Single substitutions in a minibinder against an insect K Homology domain protein

A histidine stood out on one helix of the target, a polar ring among alanines and leucines. The target was a K Homology domain-containing protein from Endopterygota, and the binder was a minibinder of 63 residues. All structures and binding outcomes described here were computed, and none was measured.

Target sequence: MTDKFDLNGEEYYGIYDDKSKRKGGEDSSKRESETAGDTEENITSQRASEYVKELLAEKLSIDQHKLPNATRLIEQEVIKTQSIGRAPVRDFKYVDIYREKPIKVTVKVLVPVREYPKFNFVGKLLGPKGNSMKRLQEETMCKMAVLGRGSMKDRAREDELRNSLDPKYSHLMDDLHVEISALGPPAEAHARLAFALAEVRKYLIPDSNDIIRQEQIARVGIIF

Starting binder sequence: DMIEELKRRLKEYPDLKEIYEALEKAEKNPDSPTFRRVVAFALQLLDLREEKGIRFERTIEEQ

Computed backbone of the complex, before any changes:
Amino acid sequence: MTDKFDLNGEEYYGIYDDKSKRKGGEDSSKRESETAGDTEENITSQRASEYVKELLAEKLSIDQHKLPNATRLIEQEVIKTQSIGRAPVRDFKYVDIYREKPIKVTVKVLVPVREYPKFNFVGKLLGPKGNSMKRLQEETMCKMAVLGRGSMKDRAREDELRNSLDPKYSHLMDDLHVEISALGPPAEAHARLAFALAEVRKYLIPDSNDIIRQEQIARVGIIF
Amino acid sequence: DMIEELKRRLKEYPDLKEIYEALEKAEKNPDSPTFRRVVAFALQLLDLREEKGIRFERTIEEQ
Repeated sequence: MTDKFDLNGEEYYGIYDDKSKRKGGEDSSKRESETAGDTEENITSQRASEYVKELLAEKLSIDQHKLPNATRLIEQEVIKTQSIGRAPVRDFKYVDIYREKPIKVTVKVLVPVREYPKFNFVGKLLGPKGNSMKRLQEETMCKMAVLGRGSMKDRAREDELRNSLDPKYSHLMDDLHVEISALGPPAEAHARLAFALAEVRKYLIPDSNDIIRQEQIARVGIIF
Repeated sequence: DMIEELKRRLKEYPDLKEIYEALEKAEKNPDSPTFRRVVAFALQLLDLREEKGIRFERTIEEQ
């Protein structure tokens, strides 16, 4: 069963609900869907989260049995950073002078339907019940949507909306594409997009196994 | 110079113009993590465009 999400009240294949974020489902109004304004709390919190991730990676890279004091200090620093919500300023004492406003960076990646006209890219991108797309968004921390011509379930409705010239449906004038967005400080936003591109490219370039798999599905007569 | 070659490659593709502009903006602070991340992002886009034949429509940076 493919997940249904409304965009402007219409059913799309590749648009998933991003407002729950799962990490704060009960009180979803506190997600970063609000303004990327001038507040420093978002930037400071992101730096602290990045520092914690670096500390945990370093902890995993050491032999904890041989270095118990180093392990303990790393664990203490993780707890302290999470409690304070700020990373320490080390060797970068001028970093805070260059406050960077959060941005939204978006890229539209064309799906090569003309090069592989029989390949079901939408089915591969979404996966069973849309789980592949959901996992991609969670792993990359990017919003993703399959948009453009062929993105809506009802082709007659899609044609009608495209001809309406309503700006909300202007994406239907474009060929089928994956829209990928990251919201955050410029360095983090671009890092997330680079990672997302590396992951999404695996779904846009059929290899021999993909082609054989889709041919086997077609021969059995199973349709997603 | 690696950065100048990157700029030349980006200019060959009109669909990557906005990334070229973001690279020029980020180059004003070349020691920043932002510059390094924009370079990495641009290289990913060029790899997809040049080596895999993937095309882009409107690659943008929004405020």

Each variant was made from the running best, initially the starting design, and compared with it. The first carried F56H, in the binder's strand. Phe56 had no assignable contacts, because the starting design could not be placed reliably on the target. With this substitution, the binder was predicted to bind worse, and the starting design was retained. The variant's placement was also uncertain, so no structural reason could be given.

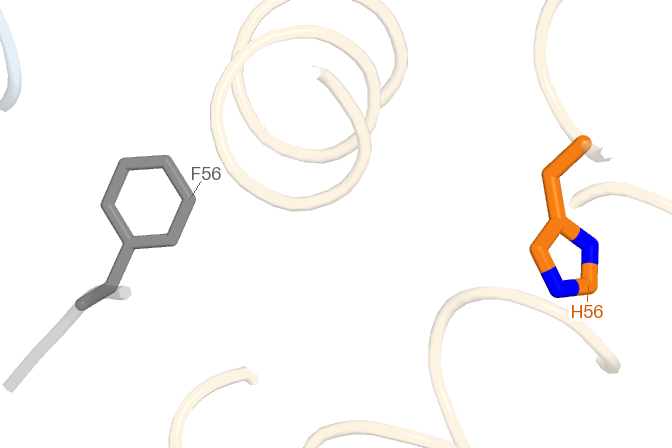
F56H, with the old binder laid onto the new pose, the old side chain gray and the new one orange; target residues, blue in close-ups, are here too distant to be drawn. Only one of the repeated predictions is pictured each time, with dashes for its possible hydrogen bonds; only those that persist from model to model count as bonds in the text.

R37A shortened an arginine in the binder's third helix, again with no reliable contacts to start from. Carrying it, the binder was predicted to be far stronger, and it became the running best. The complex now had a well-defined arrangement, with Ala37 against the target's Ala187, His190 and Ala191. A methyl group probably allowed a close approach of the helices that a long, charged side chain had prevented.

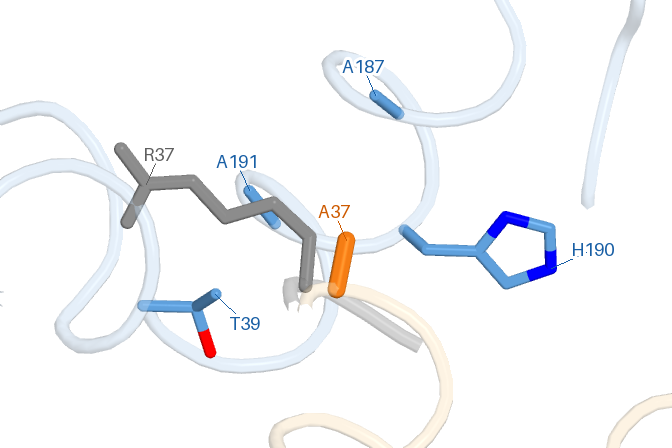
R37A, with target residues Thr39, Ala187, His190 and Ala191.

E62P replaced a strand glutamate whose backbone was hydrogen-bonded to that of the target's Lys104. The running best was expected to remain the better binder. Pro62 made no persistent contact with the target. Proline lacks an amide hydrogen and restricts the backbone, which probably disturbed this end of the strand pairing.

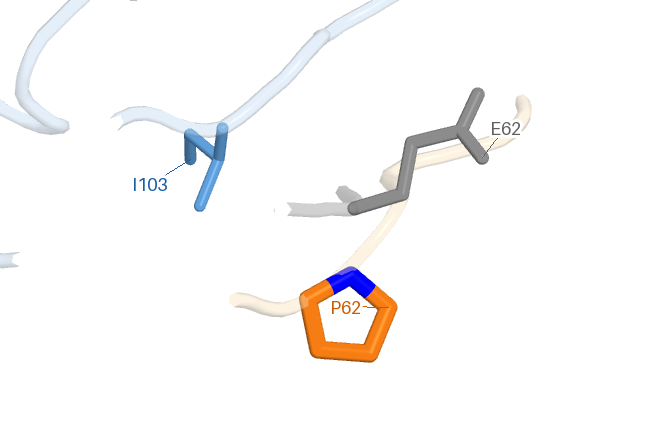
E62P near target Ile103, with the old binder laid onto the new pose.

P33F altered a proline of the third helix that only grazed the target's Ala187. With this change, modelled binding was far worse, and the variant was set aside. Phe33 lay against the target's Ile97 and Ala187, so the loss came despite added contact. The proline may have mattered for shaping the beginning of the helix.

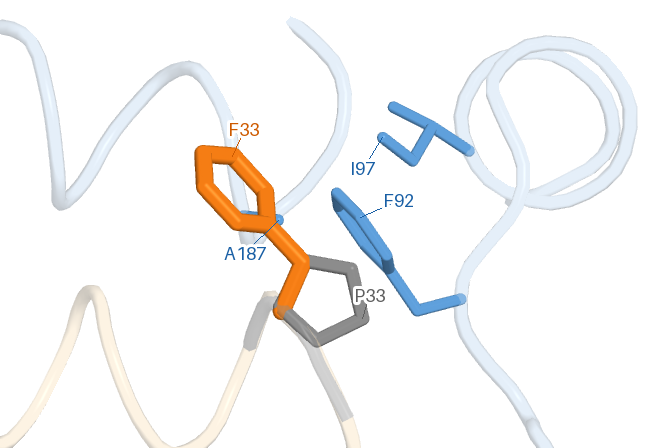
P33F beside target Phe92, Ile97 and Ala187, with the old binder laid onto the new pose.

E57N removed a charge from the binder's strand. Glu57 had rested on the target's Lys108 and paired with its backbone, but also lay near the target's Asp174. Carrying asparagine, the binder was predicted to be stronger, and the substitution was kept alongside R37A. Asn57 preserved both interactions with Lys108, suggesting that the gain came from relieving repulsion between the acidic side chains.

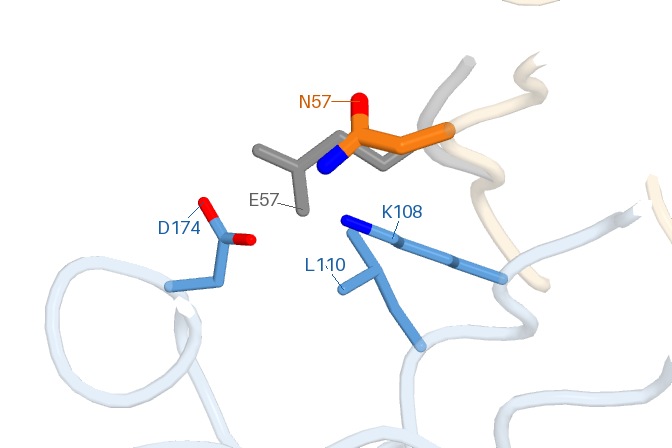
E57N, with target residues Lys108, Leu110 and Asp174.

R55P changed a strand arginine that lay against the target's Leu110, shared a backbone hydrogen bond with it, and sat near the like charge of target Arg114. The running best was predicted to remain far the better binder. Pro55 still touched Leu110 but lost the hydrogen bond, while the binder's Leu48 and Asn57 stopped packing against target Leu197 and Lys108, respectively. Disrupted pairing may have contributed, as may the loss of the arginine side chain itself.

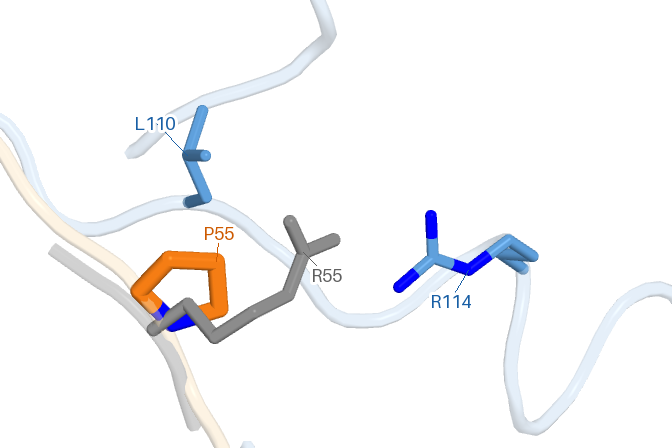
R55P, with target residues Leu110 and Arg114.

R55L exchanged the same arginine, with its backbone bond and packing to target Leu110, for leucine. With this substitution, the binder was expected to bind far worse, and Arg55 stayed. Leu55 kept both interactions and removed the like-charge pairing, so the contacts did not explain the result. Taken with the proline variant, it suggested that arginine supplied something beyond the backbone bond.

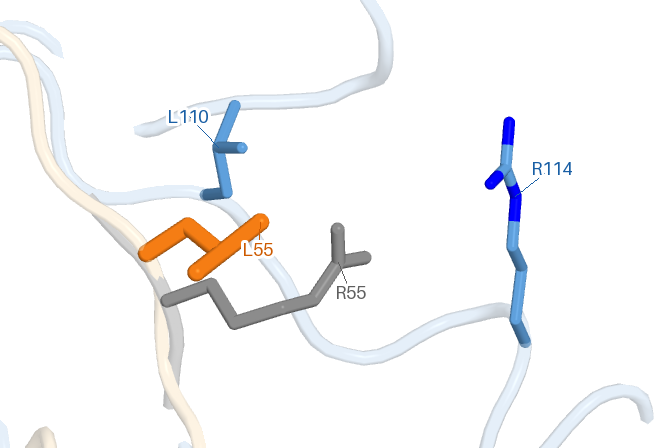
R55L, with target residues Leu110 and Arg114.

A37R restored the original arginine where alanine had fitted against the target's Ala187, His190 and Ala191. Carrying it, the binder was computed to be far weaker than the running best, which kept Ala37. The variant could no longer be placed with confidence, supporting the inference that this part of the interface had little room for a large side chain.

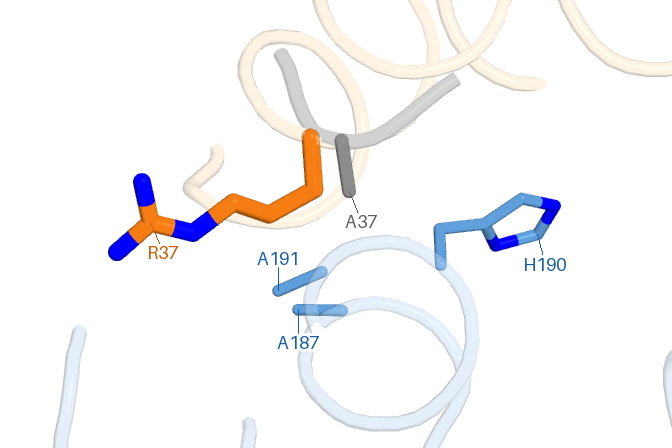
A37R, with target residues Ala187, His190 and Ala191.

Q63E made the binder's terminal residue acidic, where glutamine had touched the target's Leu183. The running best was about matched in predicted binding and was retained. Glu63 lay against target Lys101 instead. The backbone bond to target Thr106 passed from the binder's Thr59 to Ile60, and its Glu61 traded a backbone bond with target Lys104 for contact with Val105 and a hydrogen bond to His190. These gains and losses apparently balanced.

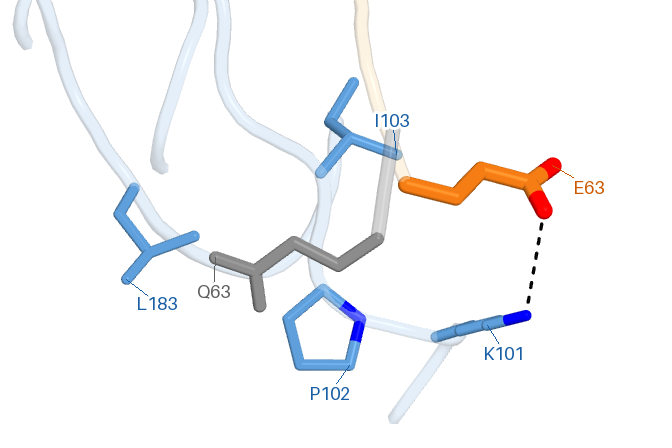
Q63E, with target residues Lys101, Pro102, Ile103 and Leu183.

V38E introduced a charge into the third helix, where valine had rested on the target's His190. With this substitution, the binder was predicted to bind far worse, and valine was kept. Glu38 still reached His190, but the neighbouring Ala37 lost contact with target Ala191. A carboxylate is costly to shield from water, and it may have loosened the fit between the helices.

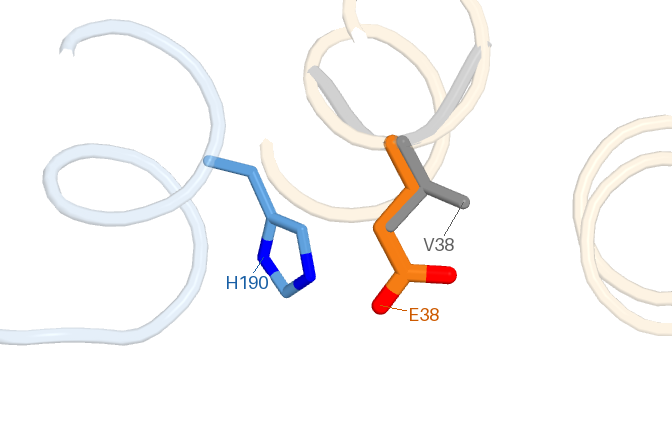
V38E, with target residue His190.

F41T removed an aromatic ring from the third helix that had spanned the target's Val107, His190, Leu193, Ala194 and Leu197. Carrying threonine, the binder was predicted to be little different from the running best, and Phe41 remained. Thr41 touched Leu193 and formed a hydrogen bond to the backbone of His190. That bond may have offset the lost nonpolar contact.

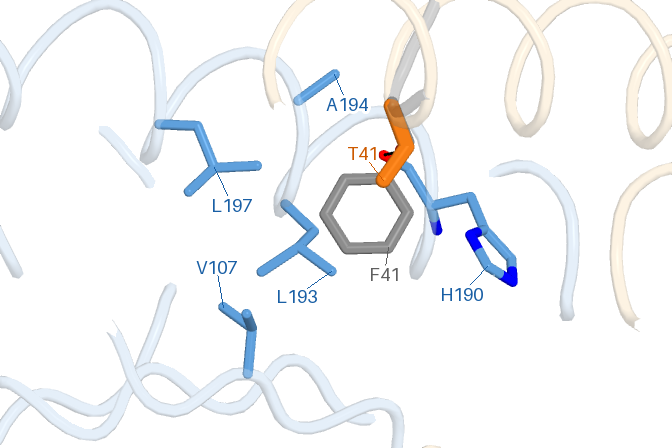
F41T, with target residues Val107, His190, Leu193, Ala194 and Leu197.

T59E replaced a strand threonine whose backbone paired with the target's Thr106. The running best was expected to stay the better binder. Glu59 formed a salt bridge with target Lys108, but no longer made the backbone bond. Threonine favors an extended backbone, and the new charge pair probably did not repay the loss of strand pairing.

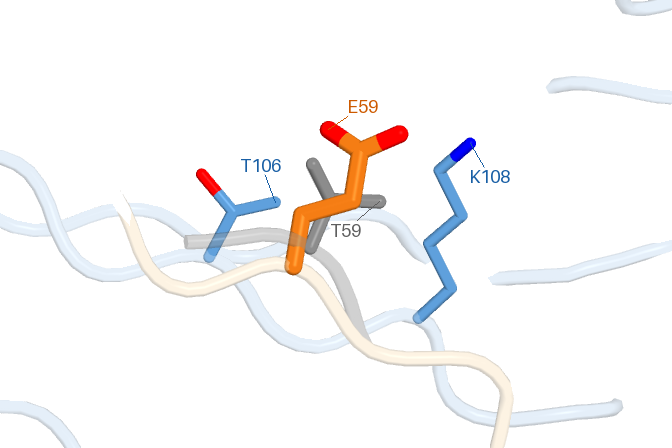
T59E, with target residues Thr106 and Lys108.

T34S took a methyl group from a threonine in the third helix that contacted the target's Pro186 and Ala187. With serine there, computed binding was far worse, and the change was dropped. Ser34 retained only Ala187. Along the strand, the backbone bond to target Thr106 moved from Thr59 to Ile60, Thr59 met target Val107, and Glu61 lost its bond to target Lys104. Since a similar shift had been tolerated with Q63E, lost packing against Pro186 seemed the likelier cause.

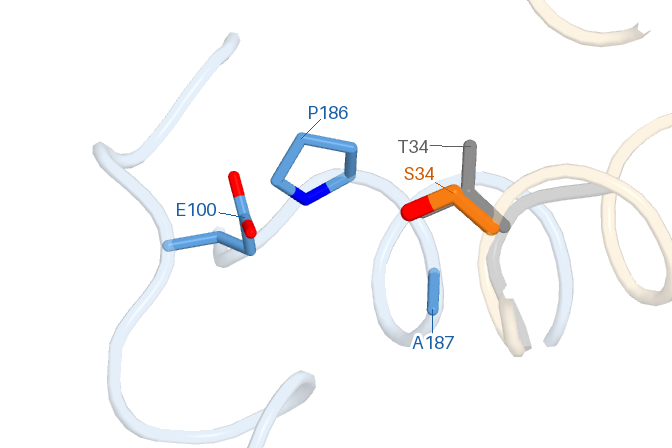
T34S, with target residues Glu100, Pro186 and Ala187.

I54V shortened an isoleucine in the loop before the binder's strand, where it had leaned on the target's Pro112. The running best was predicted to remain much the stronger binder. Val54 only brushed target Val109 and Leu110, and the backbone bonds to target Thr106 and Lys104 slipped from Thr59 and Glu61 to Ile60 and Glu62. The longer side chain probably helped to anchor the loop on this nonpolar surface.

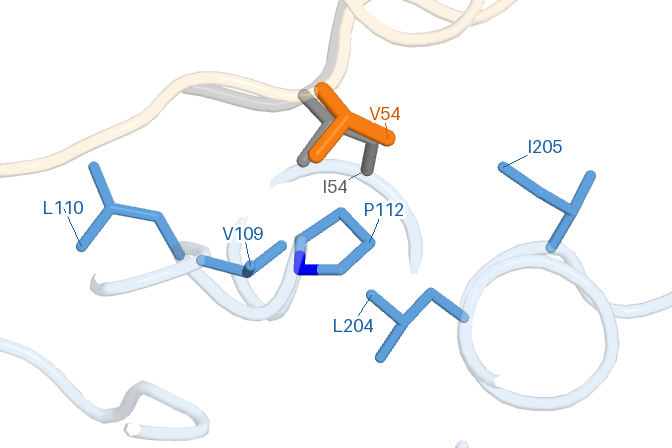
I54V, with target residues Val109, Leu110, Pro112, Leu204 and Ile205.

R58V replaced a strand arginine that made only glancing contact with the target from Val105 to Lys108. With this substitution, the binder was predicted to bind better, and it became the running best. Val58 settled against target Val107, the binder's Phe41 and Ile60 gained contact with Val105, and its Ile54 reached Leu204. Target Arg201 lost both a salt bridge to the binder's Asp47 and the nearby like charge of Lys52, while Leu48 left target Leu197. A branched, strand-favoring side chain probably suited the target's valines better than arginine had.

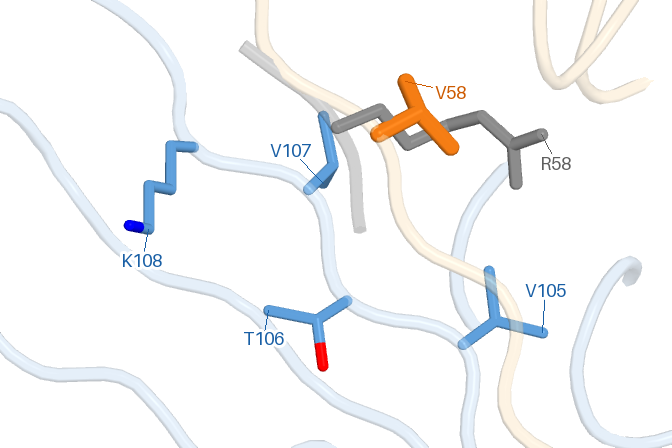
R58V, with target residues Val105, Thr106, Val107 and Lys108.

L48M changed a leucine of the third helix that lay against the target's Arg201. Carrying methionine, the binder was expected to be about as strong as the running best, so leucine stayed. Met48 reached both Leu197 and Arg201 of the target, and Phe41 regained contact with target Val107. The added packing may have been offset by the cost of ordering a more flexible side chain.

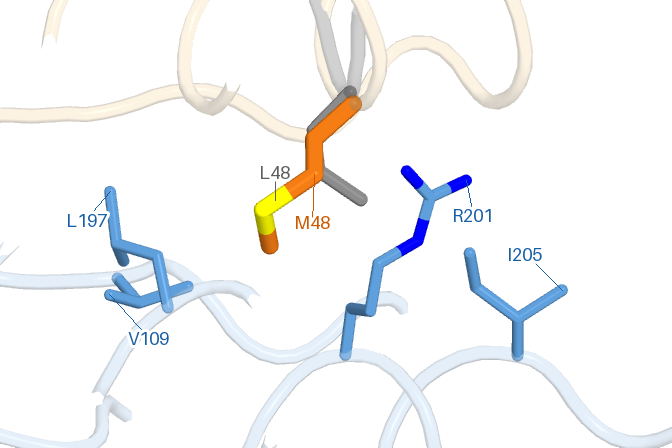
L48M, with target residues Val109, Leu197, Arg201 and Ile205.

D1G removed the side chain of the binder's first residue, which had no lasting contact with the target. The running best was roughly equalled in modelled binding and was left unchanged. Gly1 made no lasting contact either, consistent with a position outside the interface.

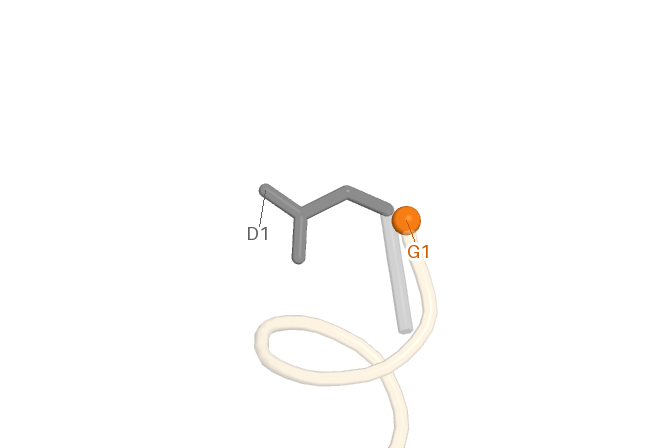
D1G, with no target residue close enough to be drawn.

The best design overall carried R37A+E57N+R58V. It was predicted to bind far better than the starting design, through a confidently modelled interface.

Final binder sequence: DMIEELKRRLKEYPDLKEIYEALEKAEKNPDSPTFRAVVAFALQLLDLREEKGIRFNVTIEEQ

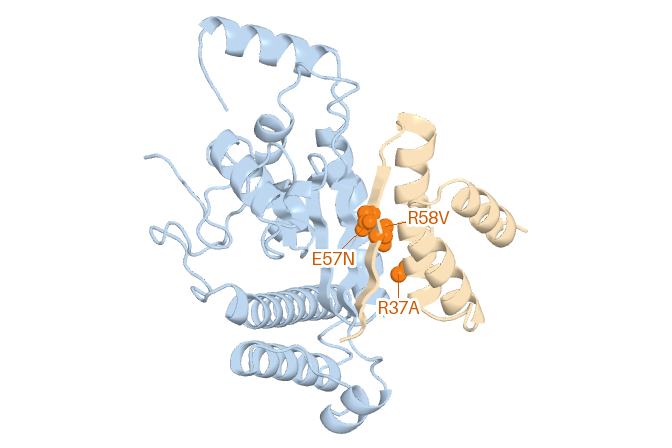
The whole final complex, with the target pale blue, the binder pale orange and the side chains that differ from the start as orange spheres.

The predictions favored a binder that laid a helix against the target's His190 helix and paired a strand with the adjacent target strand. On the binder's helix, they favored a very small residue at position 37, threonine at 34 against target Pro186 and Ala187, and nonpolar valine at 38 against His190. Phe41 covered a broad hydrophobic patch, although threonine served about as well, and position 48 accepted leucine or methionine. The binder's Gln44, Leu45 and Lys52 extended this face along the target from Ala194 to Ile205, but were not varied.

Along the strand and tail, the favored design joined the backbones of binder positions 55, 57, 59, 61 and 63 to target Leu110, Lys108, Thr106, Lys104 and Pro102, respectively. The preferred side chains were isoleucine at 54 in the preceding loop, arginine at 55, neutral asparagine at 57 near target Asp174, valine at 58 against target Val107, and threonine at 59. The predictions disfavored proline in the strand, leucine at 55, bulky replacements at 33 and 37, glutamate at 38, 57 and 59, and shortening of the side chains at 34 and 54.